The target is ribosome-binding factor A from Sorangium cellulosum: MSGVVKRATRVAERLREDLSNLLRDLRDPRIAGVLVSRVEITDDLQSAKVHVRHEFGAEDAAARRALLKGLEAASGRLRRDVARTMGLRVVPTLRFFYDEGPDAERRIEELLREIKDGSSGERS

The starting binder is a nanobody, numbered sequentially along its chain: EVQLVESGGGLVQPGGSLTLSCAASGFTISNNVLAWYRQAPGKKRELVAGIDPDGDTIYMDSVKGRFTISRDNAKNSVYLQMNSLRAEDTAVYYCAAWSLDDGTDAYWGQGTLVTVSS

All structures and binding outcomes described here are computed predictions, not measurements.

The first mutant is Ala35Tyr/Trp98Asp. The binder's Ala35, in CDR1, rests against target Pro29, while Trp98, in CDR3, lies against target Arg27 and Pro29. Provided these changes are present, the binder's hold is predicted to loosen. No reliable bound arrangement emerges, so the cause is uncertain, but crowding the proline or removing its aromatic partner could be responsible.

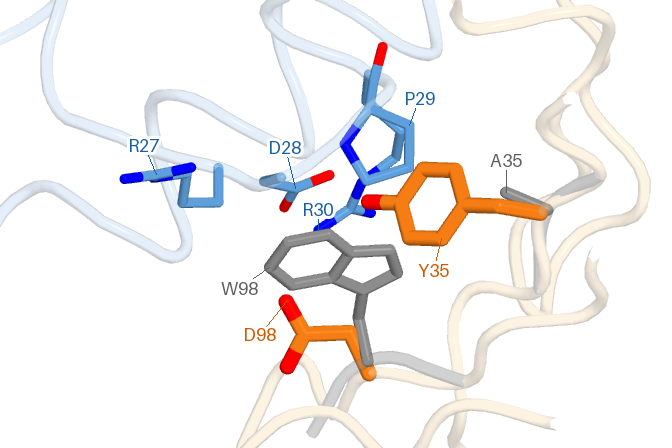
Ala35Tyr/Trp98Asp laid onto the earlier pose near target Arg27 to Arg30, with old side chains gray, new ones orange and target residues blue. Dashes in these pictures mark polar contacts in a single prediction; the text counts only contacts that most of the models share.

Returning to the starting design, Thr57Ala/Leu100Glu alters two marginal contacts. Thr57, in CDR2, grazes target Ala62 and Ala63, and Leu100, in CDR3, grazes target Arg30 and Ala73. If the binder is given this pair, it is expected to bind better, and the mutant becomes the best design so far. Ala57 hardly reaches target Ala62, but Glu100 forms a salt bridge with target Arg30, the likelier source of the gain.

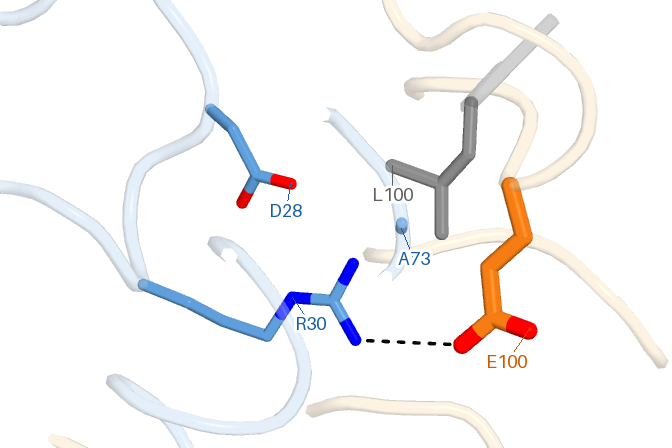
Leu100Glu beside target Asp28, Arg30 and Ala73.

Glu100Leu replaces the glutamate paired with target Arg30 while keeping the binder's Ala57. Under this reversal, predicted affinity drops sharply. The mutant cannot be placed on the target with confidence. Undoing one change of a pair isolates its contribution: Glu100 matters, probably because its charge complements the arginine, and it stays.

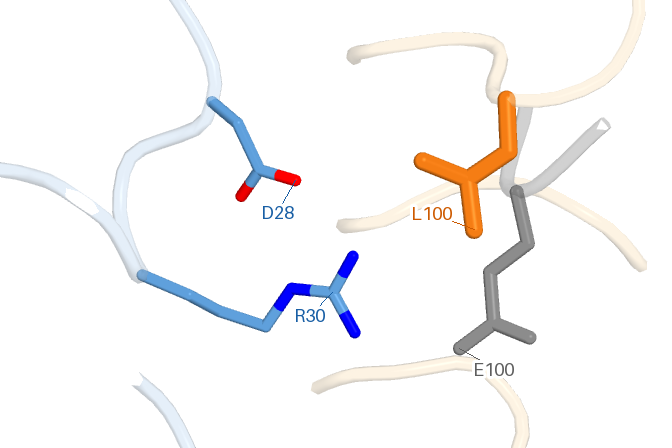
Glu100Leu beside target Asp28 and Arg30.

In Ala57Tyr/Trp98Phe, the outgoing alanine brushes target Ala62, and the tryptophan covers target Arg27, Asp28 and Pro29. Provided both changes are present, the modelled hold tightens, making this the best design so far. Tyr57 now sits against target Ala62, and the binder's Asp56 settles against target Ala62 and Arg65. Phe98 keeps contact with target Arg27 and Pro29 using a smaller ring. Either site could supply the benefit.

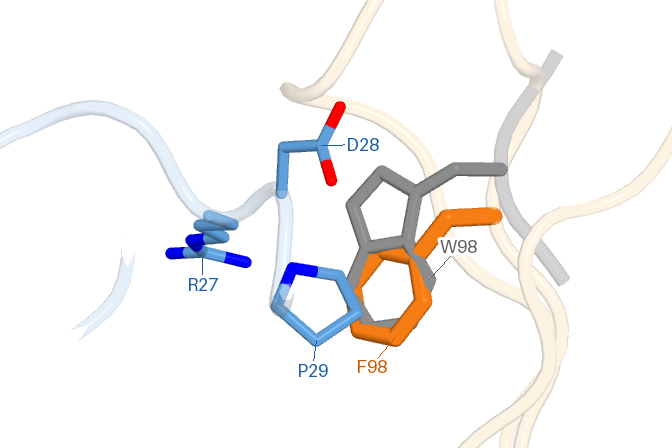
Trp98Phe against target Arg27, Asp28 and Pro29.

Asp54Phe/Gly103Asp removes an acid from CDR2 and adds one to CDR3. Asp54 forms a salt bridge with target Lys69, while Gly103 only skims target Arg27. If the binder is given these changes, it is predicted to bind far worse. There is no dependable structure to inspect. Losing the lysine's partner is a plausible cause, though a side chain at binder position 103 may also cost something.

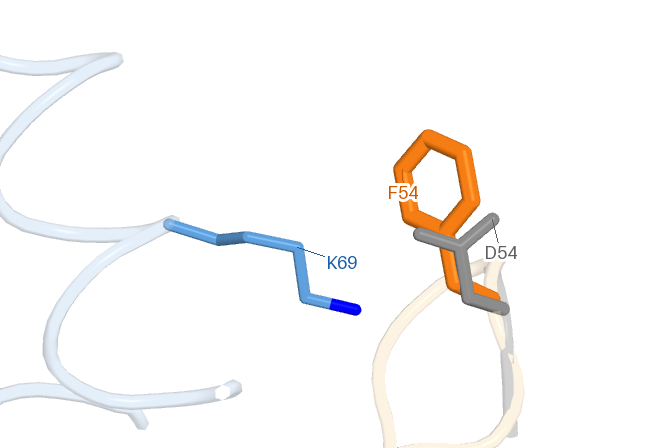
Asp54Phe laid onto the earlier pose beside target Lys69.

Asp56Trp/Tyr57Trp puts two large rings side by side in CDR2. Asp56 touches target Ala62, Arg65 and Ala66 and forms salt bridges with Arg65 and Lys69; Tyr57 leans on target Ala62. Under these changes, computed affinity hardly moves, and neither is kept. The binder shifts, with Trp56 spreading over target Pro29, Arg30, Ala62, Ala63 and Ala66, and Trp57 finding no lasting partner. Binder Tyr37 gains a hydrogen bond to the backbone of target Arg27, while binder Asp52 and Lys64 lose their salt bridges to target Lys69 and Glu59. New packing may roughly repay the lost charge pairs.

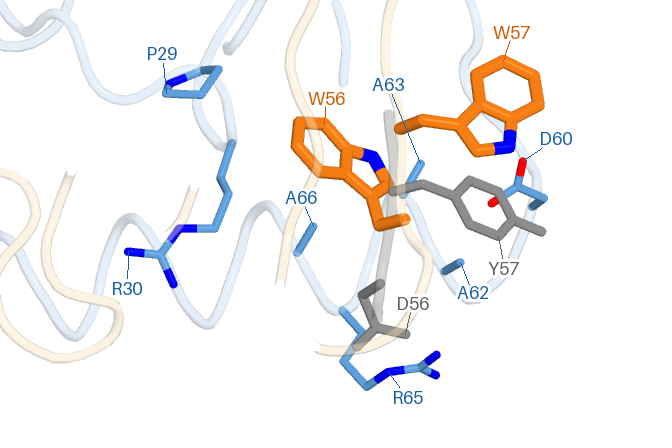
Asp56Trp/Tyr57Trp among target Pro29, Arg30, Ala62, Ala63, Arg65 and Ala66.

Thr104Asp changes a CDR3 residue in faint contact with target Arg27 and Arg77. Provided the aspartate is present, the binder's grip is expected to stay about the same, so Thr104 remains. Asp104 does form a salt bridge with target Arg77. A charge pair at the edge of an interface may earn little more than it costs to pull both groups away from water.

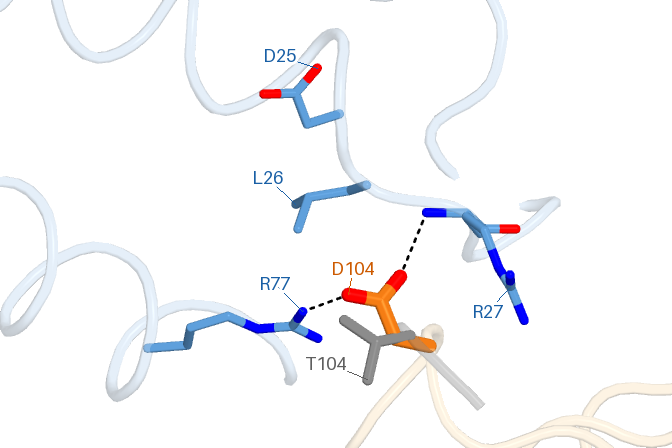
Thr104Asp near target Asp25, Leu26, Arg27 and Arg77.

Tyr57Thr restores the starting residue where the tyrosine meets target Ala62. If the binder is given this change, it is predicted to bind much as before, and Tyr57 is retained. Thr57 only brushes that alanine, and binder Asp56 loses its packing against target Ala62 and Arg65. Meanwhile, binder Asp52 gains a salt bridge with target Arg30, and binder Lys64 switches from target Glu59 to Asp60. The tyrosine seems dispensable, which points indirectly to Phe98 for the earlier gain.

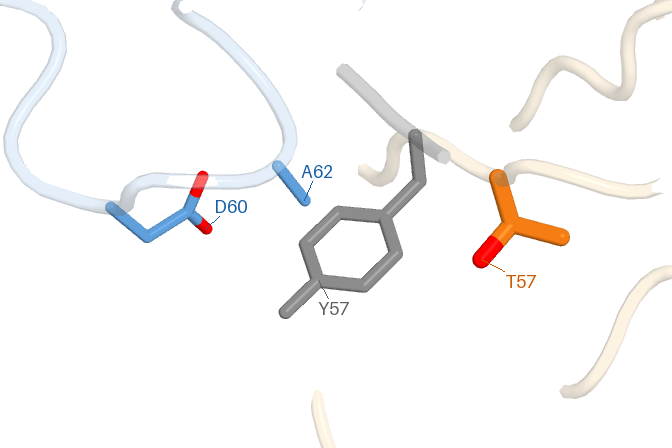
Tyr57Thr beside target Asp60 and Ala62.

Phe98Tyr/Gly103Leu enlarges two CDR3 residues: the phenylalanine lying against target Arg27 and Pro29, and the glycine just reaching Arg27. Under this pair, modelled affinity falls steeply. Yet Tyr98 keeps the packing and adds a hydrogen bond to the backbone of target Arg27, and Leu103 meets target Asp28 and Ala73. These contacts do not explain the loss. One possibility is that the loop needs a backbone shape that glycine adopts most easily.

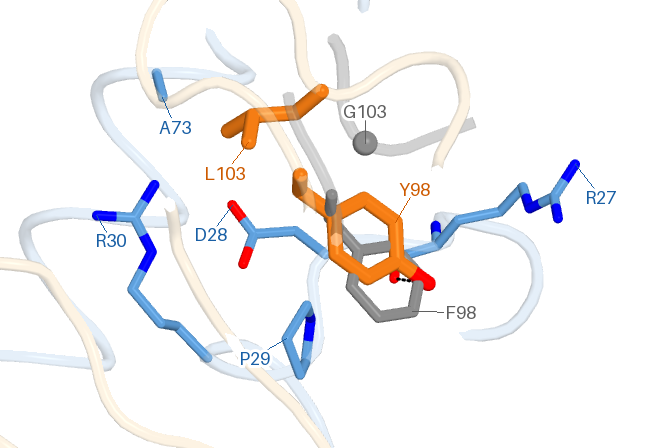
Phe98Tyr/Gly103Leu near target Arg27, Asp28, Pro29 and Ala73.

Val33Met/Asp52Arg replaces a CDR1 valine nestled against target Pro29 and Arg30, and a CDR2 aspartate paired with target Lys69. Provided these changes are present, the hold is predicted to loosen greatly. No trustworthy complex results. An arginine facing the target's lysine and arginine would probably be repelled, although the longer methionine might also fit poorly.

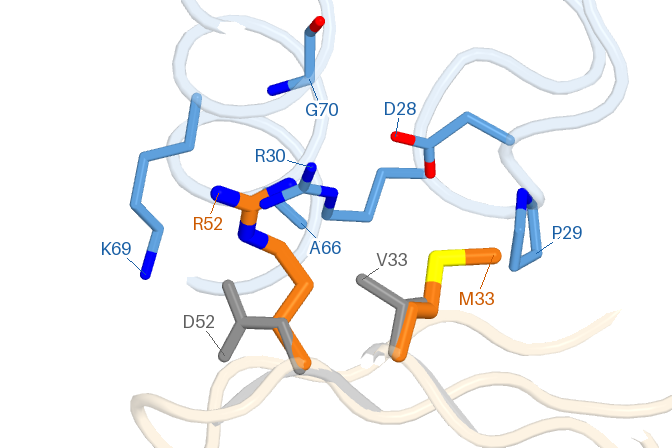
Val33Met/Asp52Arg laid onto the earlier pose near target Pro29, Arg30, Ala66 and Lys69.

Gly103Tyr changes only the glycine that skims target Arg27. If the binder is given this tyrosine, it is expected to bind worse. Like the leucine before it, Tyr103 presses against target Asp28 and Ala73, so added contact again brings no benefit. Here the loss belongs to position 103 alone, perhaps because a side chain strains the loop or shields the target's aspartate from water.

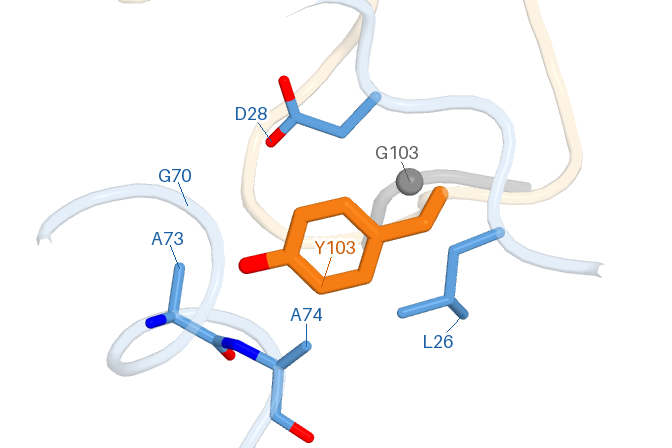
Gly103Tyr near target Leu26, Asp28, Ala73 and Ala74.

Asp52Glu/Gly103Thr lengthens the acid paired with target Lys69 and puts a small branched residue in place of the glycine near target Arg27. Under these changes, predicted affinity moves far downward. Glu52 keeps the salt bridge and reaches target Arg30 and Ala66, while Thr103 meets target Asp28 and Ala73. Binder Tyr37 and Phe98 gain contacts, but binder Asp56 and Tyr57 lose their packing on the target helix bearing Ala62. The extra bulk at either site may unseat CDR2.

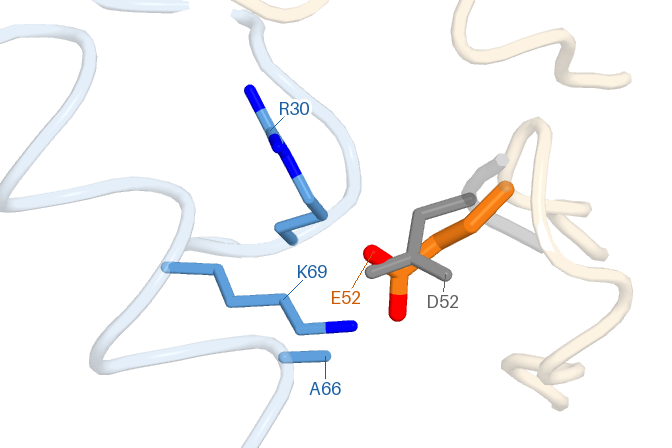
Asp52Glu beside target Arg30, Ala66 and Lys69.

Asp52Glu/Asp54Phe alters two CDR2 aspartates that both form salt bridges with target Lys69. Provided this pair is present, the computed hold weakens severely. The binder's position is too uncertain to read contacts from. Each change has already appeared in a poor mutant, never alone; together they probably disrupt both the spacing and the charge of the acids around the lysine.

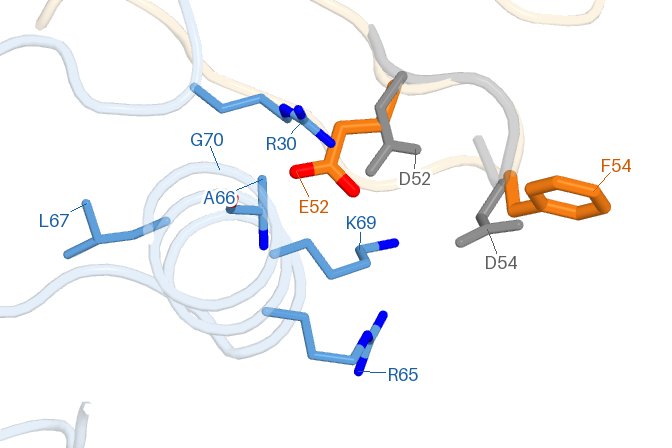
Asp52Glu/Asp54Phe laid onto the earlier pose near target Arg30, Arg65, Ala66 and Lys69.

Asp54Asn/Tyr57Trp swaps an acid paired with target Lys69 for a similarly shaped neutral amide, and enlarges the ring on target Ala62. If the binder is given both, it is predicted to bind much worse. Asn54 scarcely meets the lysine, Trp57 has no stable contact, and the binder shifts toward target Arg27 and Asp28. Binder Asp52 and Asp56 also lose their bridges to the lysine. Since Trp57 was tolerated alongside Trp56, the missing charge at position 54 is the stronger suspect.

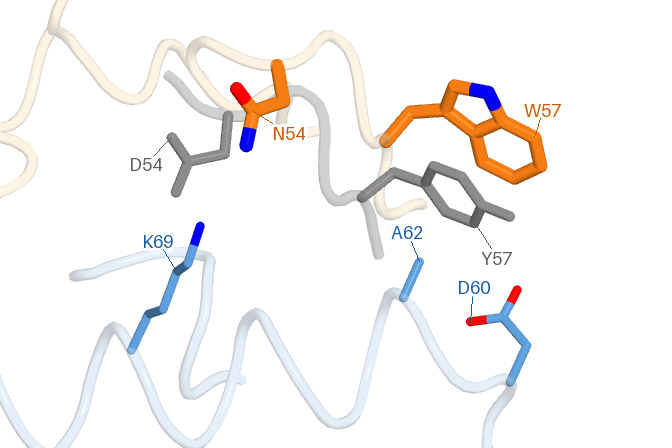
Asp54Asn/Tyr57Trp near target Asp60, Ala62 and Lys69.

Phe98Glu exchanges the ring lying against target Arg27 and Pro29 for an acid. Under this change, modelled affinity plunges, and Phe98 stays. No convincing bound arrangement is found. Although a nearby arginine might seem to invite a negative charge, the site appears to need a flat, nonpolar face against the proline, consistent with the earlier mutant containing Asp98.

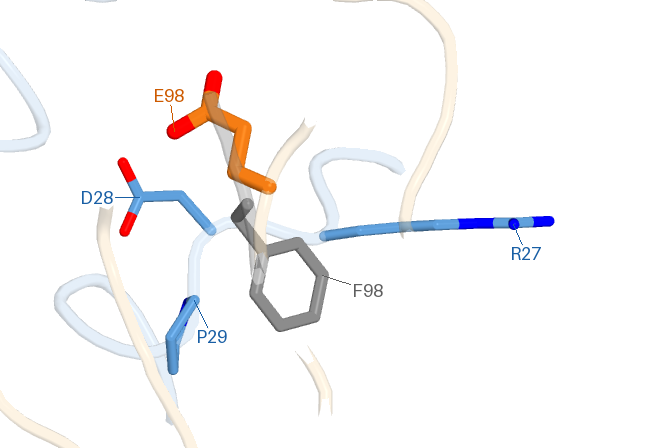
Phe98Glu laid onto the earlier pose beside target Arg27, Asp28 and Pro29.

Ile58Phe puts a ring in place of a branched CDR2 side chain that touches target Pro29. Provided the phenylalanine is present, the binder's hold is predicted to tighten, giving a new best design so far. Phe58 keeps the proline contact and extends to target Arg30, Ala63 and Ala66. Its broad ring probably fills the space between two helical stretches, where the target's small alanines leave room.

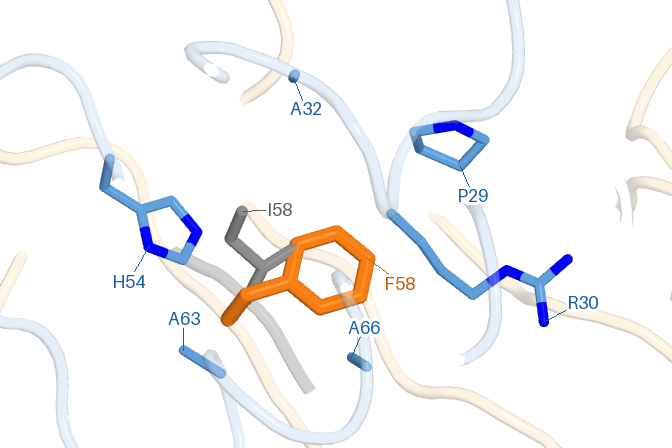
Ile58Phe among target Pro29, Arg30, Ala63 and Ala66.

The best design overall carries Thr57Tyr/Ile58Phe/Trp98Phe/Leu100Glu and is predicted to bind far better than the starting nanobody, with a confidently modelled interface: EVQLVESGGGLVQPGGSLTLSCAASGFTISNNVLAWYRQAPGKKRELVAGIDPDGDYFYMDSVKGRFTISRDNAKNSVYLQMNSLRAEDTAVYYCAAFSEDDGTDAYWGQGTLVTVSS

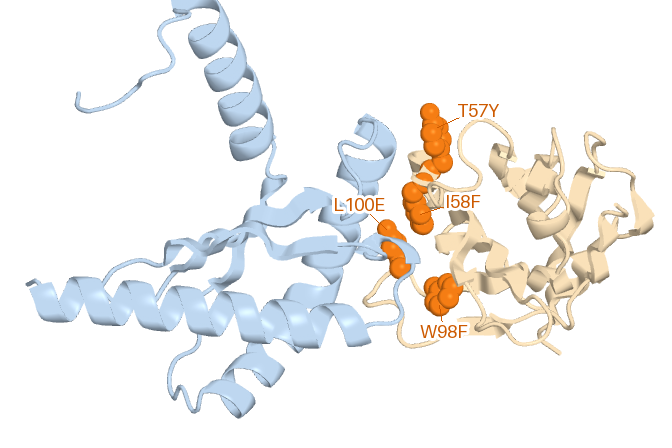
The final complex, with the target pale blue, the binder pale orange and side chains that differ from the start as orange spheres.

Against this target, the predictions favor a binder that surrounds target Pro29 with nonpolar side chains: Val33, Ala35, framework Leu47, Phe58 and Phe98. Around that core, they favor acids facing the target's basic residues. Binder Asp52, Asp54 and Asp56 converge on target Lys69, with Asp56 also pairing with target Arg65. Glutamate is strongly preferred to leucine at binder position 100, although in the final model its link to target Arg30 is a backbone hydrogen bond instead of the earlier salt bridge.

Binder positions 57 and 104 look more permissive, and Asp56 can give way to tryptophan, at least alongside Trp57. The predictions argue against an acid at binder position 98 and against replacing Gly103. They also favor leaving Asp52 and Asp54 intact, though that evidence comes only from paired changes. Extra contacts alone are a poor guide, since several mutants gain them while their predicted affinity stays level or falls.